# Mutations in a minibinder against a PIN domain-containing protein

The target was a PIN domain-containing protein from Cyanobacteriota.

Target sequence: MTATSKTYFLDSNIWLYALLKNRQPTPEDFHKAQVSNDLIDAPGVVISIQVVNEVCVNLTKKARFNESQVQSLIQDFYNGCRVIASDQALLTLASETRDRYSLSFWDGLIVAAALTANVATLYSEDMQNNLRVFDQLTITNPFL

Starting binder sequence: MTVFELLEKFDEEGYVTLWRARRKARAEGYSEEAVKVIRDAFFLGPEVAVALLKEVLEEDARRR

This is the structural model for those sequences.
């Protein structure tokens, strides 16, 4: 690994496969957890405040995290990742992106954050695999 | 918390603790083999993972 380290954006479900304990995992669940842990462990991880919030909400609801654990998790995200902040330009870009690519409201915000970060790849399970956005970003389902 | 304390507790606190442990281990200069043991705790459980990590660290010390 010599010249250029890649950066890439990880959608919320990647984090949940890596971080949320599964009580009755199938072989597919183990595969997704393994792939997800490879992704969160590599350098160059980018997320947004929305991803932080979505992961925290899910861990609170599904793993019964208390607020001390949530605060520690927030610190973990900011120590391990580049976290994209929201502003008017991002919100406007999300709106334009939803209009052009027929994305849901919340998916548009994720894509806009990835575009703002200027990463080549957004890893997401729930969006259209191989969608090319503005000739800048490719959405990839890493589990296929 | 130490890497070992994090590894012992991941079953209680979820897999966030393993991600934190791997980042801490790398910051402390653990070999990639040792970091892989911490990752494999996902499959091994905490007791086996702790024992194996001790063995890998002892081996690393001998080899330098």
């Amino acid at each position: 690994m010599t010249a250029t380290s890649k950066t890439y954006f990880l959608d919320s479900n990647i984090w949940l496969y890596a971080l949320l304990k599964n009580r009755q995992p199938t072989p597919e669940d183990f595969h997704k957890a393994q792939v997800s842990n490879d992704l969160i462990d590599a350098p160059g991880v980018v997320i947004s405040i929305q991803v932080v919030n979505e992961v925290c909400v899910n861990l609170t609801k599904k793993a019964r995290f208390n607020e001390s654990q949530v605060q520690s998790l927030i610190q973990d995200f900011y120590n391990g990742c580049r976290v994209i902040a929201s502003d008017q330009a991002l919100l406007t870009l999300a709106s334009e992106t939803r209009d052009r690519y027929s994305l849901s409201f919340w998916d548009g915000l994720i894509v806009a954050a990835a575009l703002t970060a200027n990463v080549a790849t957004l890893y997401s399970e729930d969006m259209q695999n191989n969608l090319r956005v503005f000739d800048q970003l490719t959405i990839t389902n890493p589990f296929l | 918390m130490t890497v070992f304390e994090l590894l012992e507790k991941f079953d209680e606190e979820g897999y966030v603790t393993l991600w934190r442990a791997r980042r801490k281990a790398r910051a402390e200069g653990y070999s990639e083999e040792a970091v892989k043991v911490i990752r494999d705790a996902f499959f091994l459980g905490p007791e086996v993972a702790v024992a194996l990590l001790k063995e890998v660290l002892e081996e690393d010390a001998r080899r330098r």

All structures and binding outcomes here were predicted computationally rather than measured.

## F42Q

Binder F42, in helix 3, rested against target F30 and A33. The complex bearing F42Q was predicted to be tighter than the starting complex, and this variant became the parent sequence. Glutamine gave up that packing and only grazed target N37, so its contacts did not readily explain the gain.

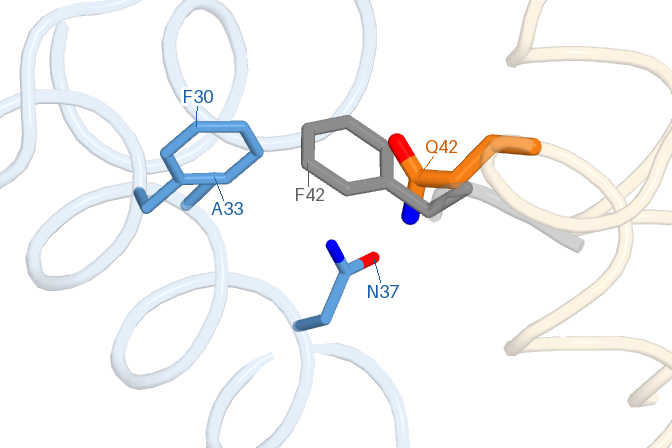
F42Q, with the old side chain in gray, the new one in orange, and target F30, A33 and N37 in blue. Here and below, any dashes link polar atoms that lie close in one sampled model; the description keeps to bonds found in a majority of the models.

## V37R/A61E

Neither binder V37 (helix 3) nor A61 (helix 4) touched the target consistently. With V37R/A61E, the modelled complex seemed more loosely bound, and the parent sequence was retained. The new residues also lacked lasting contacts, but binder R23 lost its salt bridge to target D76 amid other shifts, suggesting an indirect effect.

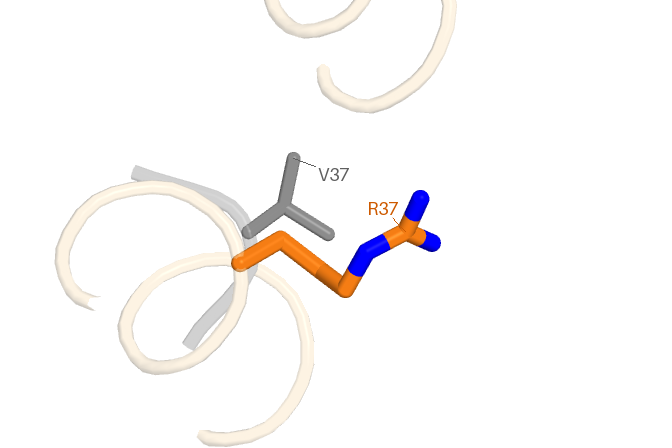
V37R, with no target residue close enough to draw.

## T2N

Binder T2 lay in a loop, without stable target contacts. T2N left the binder's predicted hold as it was and was not adopted. Asparagine likewise stayed out of the interface.

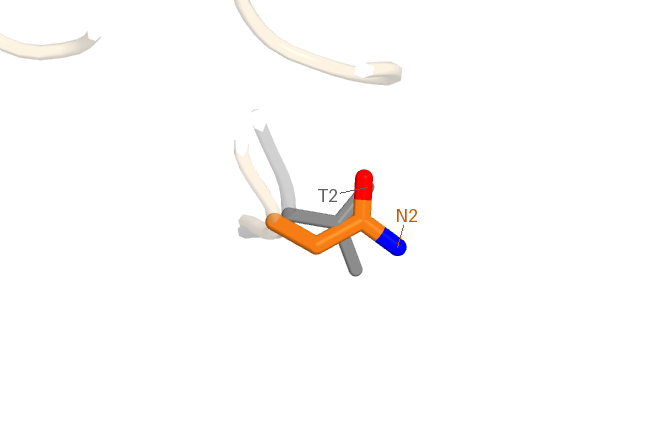
T2N, with no target residue nearby.

## A61E

Binder A61, outside the interface, was next mutated alone. With A61E installed, the variant was expected to be an equivalent binder and was not kept. Glutamate found no target partner, and its neutrality pointed to V37R as the likelier cause of the earlier loss.

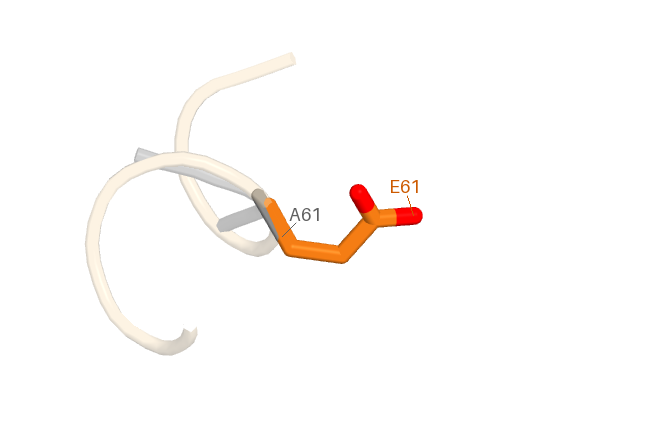
A61E, with no target residue nearby.

## R20Q/R23Q

Binder R20 and R23, in helix 2, both formed salt bridges with target D76. The R20Q/R23Q change greatly hurt predicted binding and was discarded. Q20 still packed against and hydrogen-bonded to the aspartate, whereas Q23 merely brushed target D76 and G80. Neutral amides probably could not compensate for leaving that carboxylate without either positive partner.

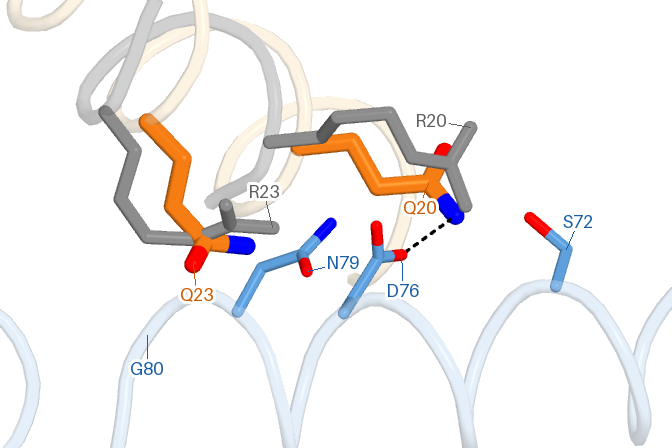
R20Q/R23Q beside target S72, D76, N79 and G80.

## E8D/E13K

In binder helix 1, E8 had no regular target contact, and E13 lightly touched target F65 and Q69. The complex bearing E8D/E13K was predicted to be about as tight as that of the parent sequence, which was retained. D8 remained unengaged and K13 skimmed target Q69, so both mutations were probably too peripheral to matter.

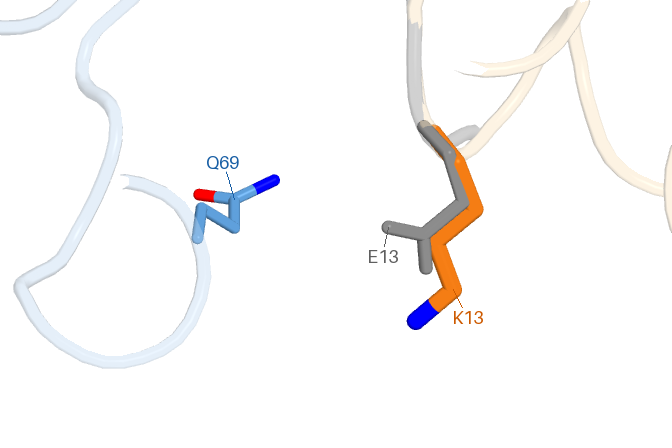
E13K beside target Q69.

## V16I

Binder V16, in helix 2, nestled against target L19, F65 and L73. With V16I, the modelled complex seemed more loosely bound, so valine stayed. Isoleucine kept those contacts and also reached target D76. The hydrophobic patch may have had little room for another carbon, particularly beside a charged group.

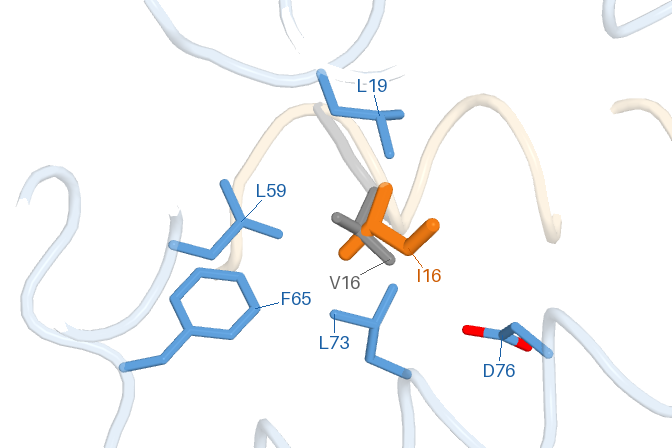
V16I among target L19, L59, F65, L73 and D76.

## L18Y/R23L

In binder helix 2, L18 made no lasting target contact, while R23 packed against target D76 and formed a salt bridge with it. L18Y/R23L left the predicted hold tighter, and both mutations entered the parent sequence. Y18 stayed off the target, and L23 lay against target D76 and G80. Leucine may have suited the flat surface at the glycine while binder R20 supplied the charge, although neither mutation was tested alone.

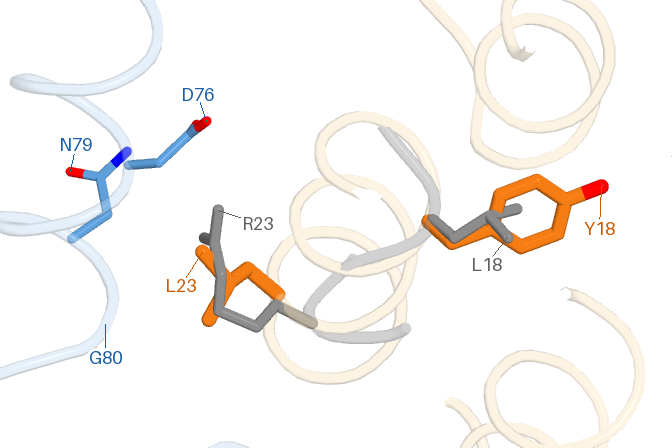
L18Y/R23L with target D76, N79 and G80.

## A61E

Binder A61 still lacked target contacts in the new parent sequence. With A61E installed, predicted binding was equivalent, and alanine was retained. Glutamate again remained outside the interface.

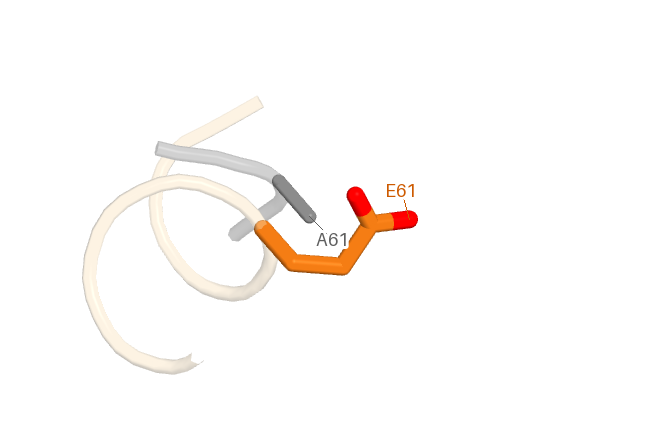
A61E, with no target residue in range.

## L23V/F43L

Binder L23 contacted target D76 and G80, and binder F43, in helix 3, leaned on target F30. The L23V/F43L change severely hurt predicted binding and was rejected. V23 shifted to target N79 and G80, while L43 lost steady contact altogether. Both smaller side chains probably fell short of their former partners, but their effects could not be separated.

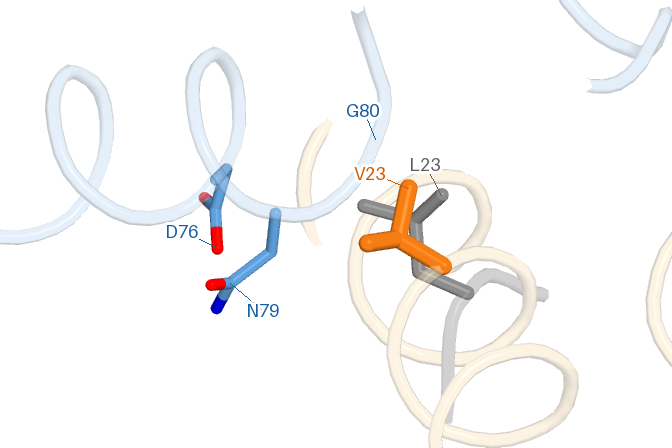
L23V beside target D76, N79 and G80.

## T2N/R39Q

Binder T2 had no target partner, whereas R39, in helix 3, packed against target N37 and formed salt bridges with target D38 and D41. The complex bearing T2N/R39Q was predicted to be tighter, and this variant became the parent sequence.

N2 remained free. Q39 hydrogen-bonded to both aspartates and to the backbone of target N37, and binder K36 gained a salt bridge with target D38. Since T2N alone had been neutral earlier, this reorganized polar network was the likelier source of the gain.

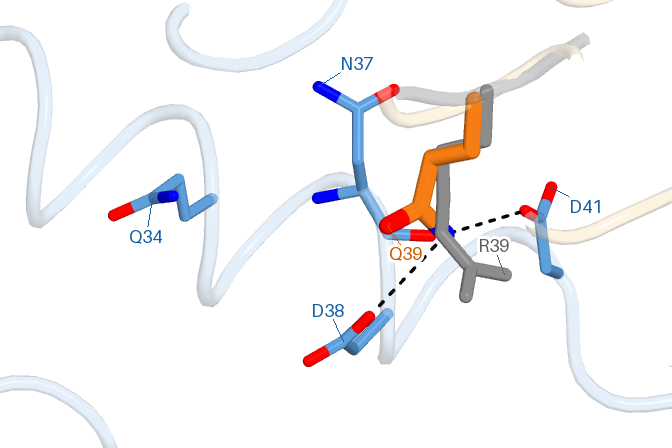
R39Q beside target Q34, N37, D38 and D41.

## W19Y/R22N

In binder helix 2, W19 sat among target W15, L19, I40, D76, F77 and C81. Binder R22 hydrogen-bonded to target N37 and formed a salt bridge with target D41. With W19Y/R22N, the modelled complex seemed far more loosely bound, and the variant was dropped. No reliable binding arrangement emerged. Tyrosine may have underfilled the pocket, and the short, neutral asparagine could not have preserved the salt bridge.

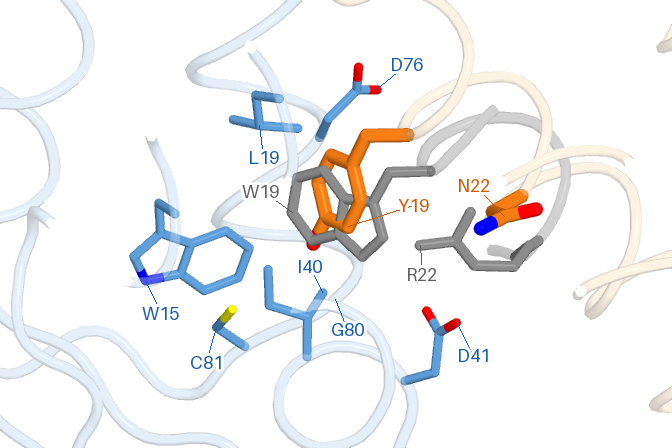
W19Y/R22N with target W15, L19, I40, D41, D76, G80 and C81.

## A61E

Binder A61 remained clear of the target in this parent sequence. A61E left the predicted hold unchanged and was not carried forward. Glutamate added no contact, and binder E13 lost a hydrogen bond to target Q69 at no apparent cost.

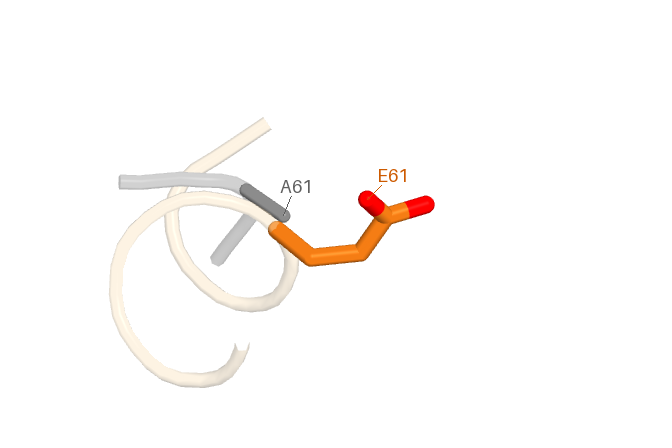
A61E, without neighbouring target residues.

## K36Y/Q39A

In binder helix 3, K36 paired with target D38, and Q39 hydrogen-bonded to target N37, D38 and D41. With K36Y/Q39A installed, the variant was expected to be a markedly inferior binder and was set aside. It could not be placed confidently on the target. Removing the charge and the amide together plausibly dismantled the polar network.

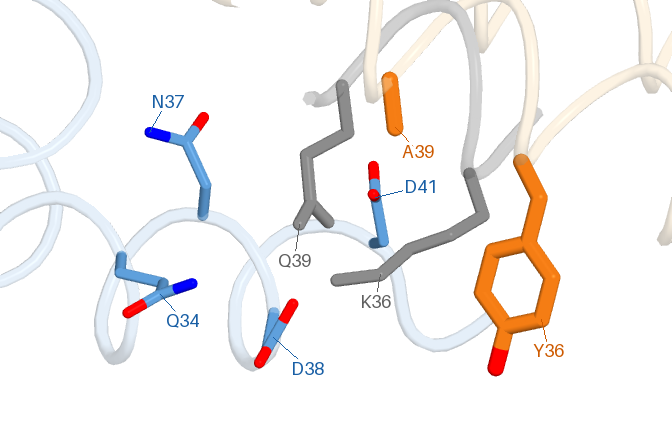
K36Y/Q39A beside target Q34, N37, D38 and D41.

## V16F/K36Y

Binder V16 occupied the patch formed by target L19, F65 and L73, while binder K36 bridged to target D38. The V16F/K36Y change sharply hurt predicted binding, and the parent sequence stood. The new contacts were too uncertain to interpret. Crowding by phenylalanine would agree with V16I, but K36Y, shared with the preceding variant, could also have been responsible.

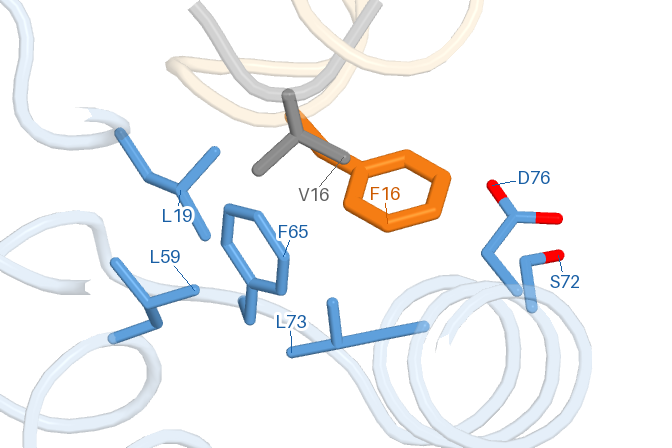
V16F among target L19, L59, F65, S72, L73 and D76.

## R20L/R26E

In binder helix 2, R20 formed a salt bridge with target D76, and R26 hydrogen-bonded to the backbone of target D41. The complex bearing R20L/R26E was predicted to be much looser than that of the parent sequence, so both arginines stayed. No dependable placement was found. Losing positive charge and adding a carboxylate probably clashed with the needs of this acidic surface.

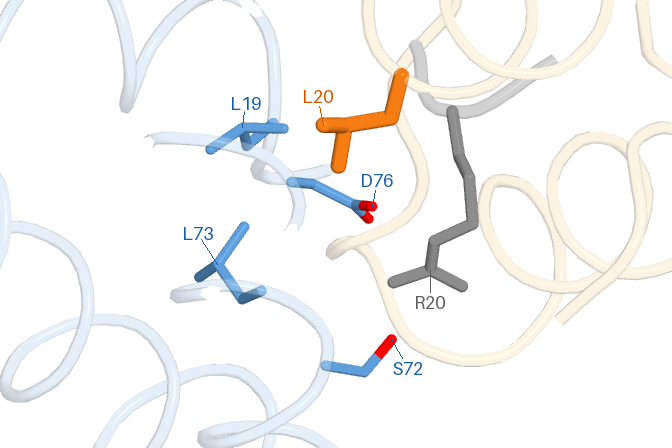
R20L beside target L19, S72, L73 and D76.

## L44M

Binder L44, in helix 3, made no persistent target contact. L44M left the predicted hold about as it was and was not adopted. Methionine did not engage the target either, and the hydrogen bond from binder E13 to target Q69 again disappeared without evident penalty.

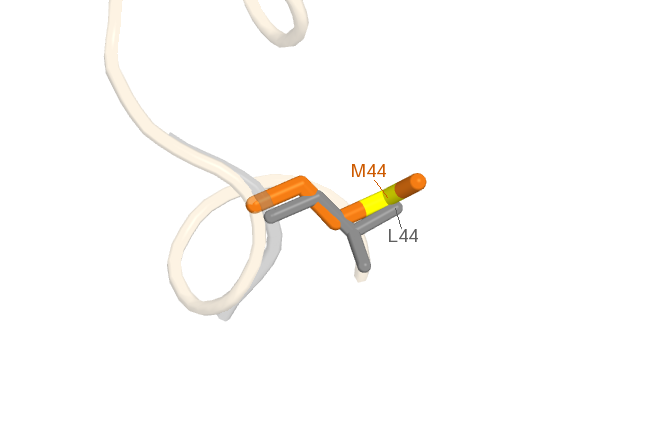
L44M, with no target residue nearby.

## T2N/L18Y/R23L/R39Q/F42Q

The best design combined these retained mutations and was predicted to bind far better than the starting binder.

Final binder sequence: MNVFELLEKFDEEGYVTYWRARLKARAEGYSEEAVKVIQDAQFLGPEVAVALLKEVLEEDARRR

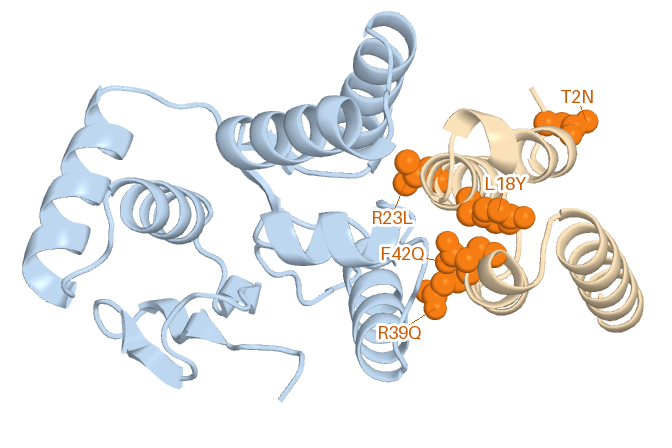
The whole final complex, with the target in pale blue, the binder in pale orange and the mutated side chains as orange spheres.

The predictions favored a hydrophobic centre on binder helix 2: a large aromatic, W19, in the pocket around target W15 and F77, and a compact V16 against target L19, F65 and L73. Around these, binder Y15 lay on target L19 and K21, binder L23 covered target G80, and the aromatic binder F43 met target F30.

The target's aspartates were best matched by positive or hydrogen-bonding binder residues: R20 for target D76, R22 and R26 for target D41, and K36 for target D38. Glutamine was favored at binder positions 39 and 42, both hydrogen-bonding to target N37 in the final model.

The predictions argued against enlarging binder V16, placing arginine at binder position 37, shrinking binder W19, L23 or F43, and stripping the target's aspartates of their partners. Apart from V16I, these cautions came from paired mutations, so each position's share remained an inference.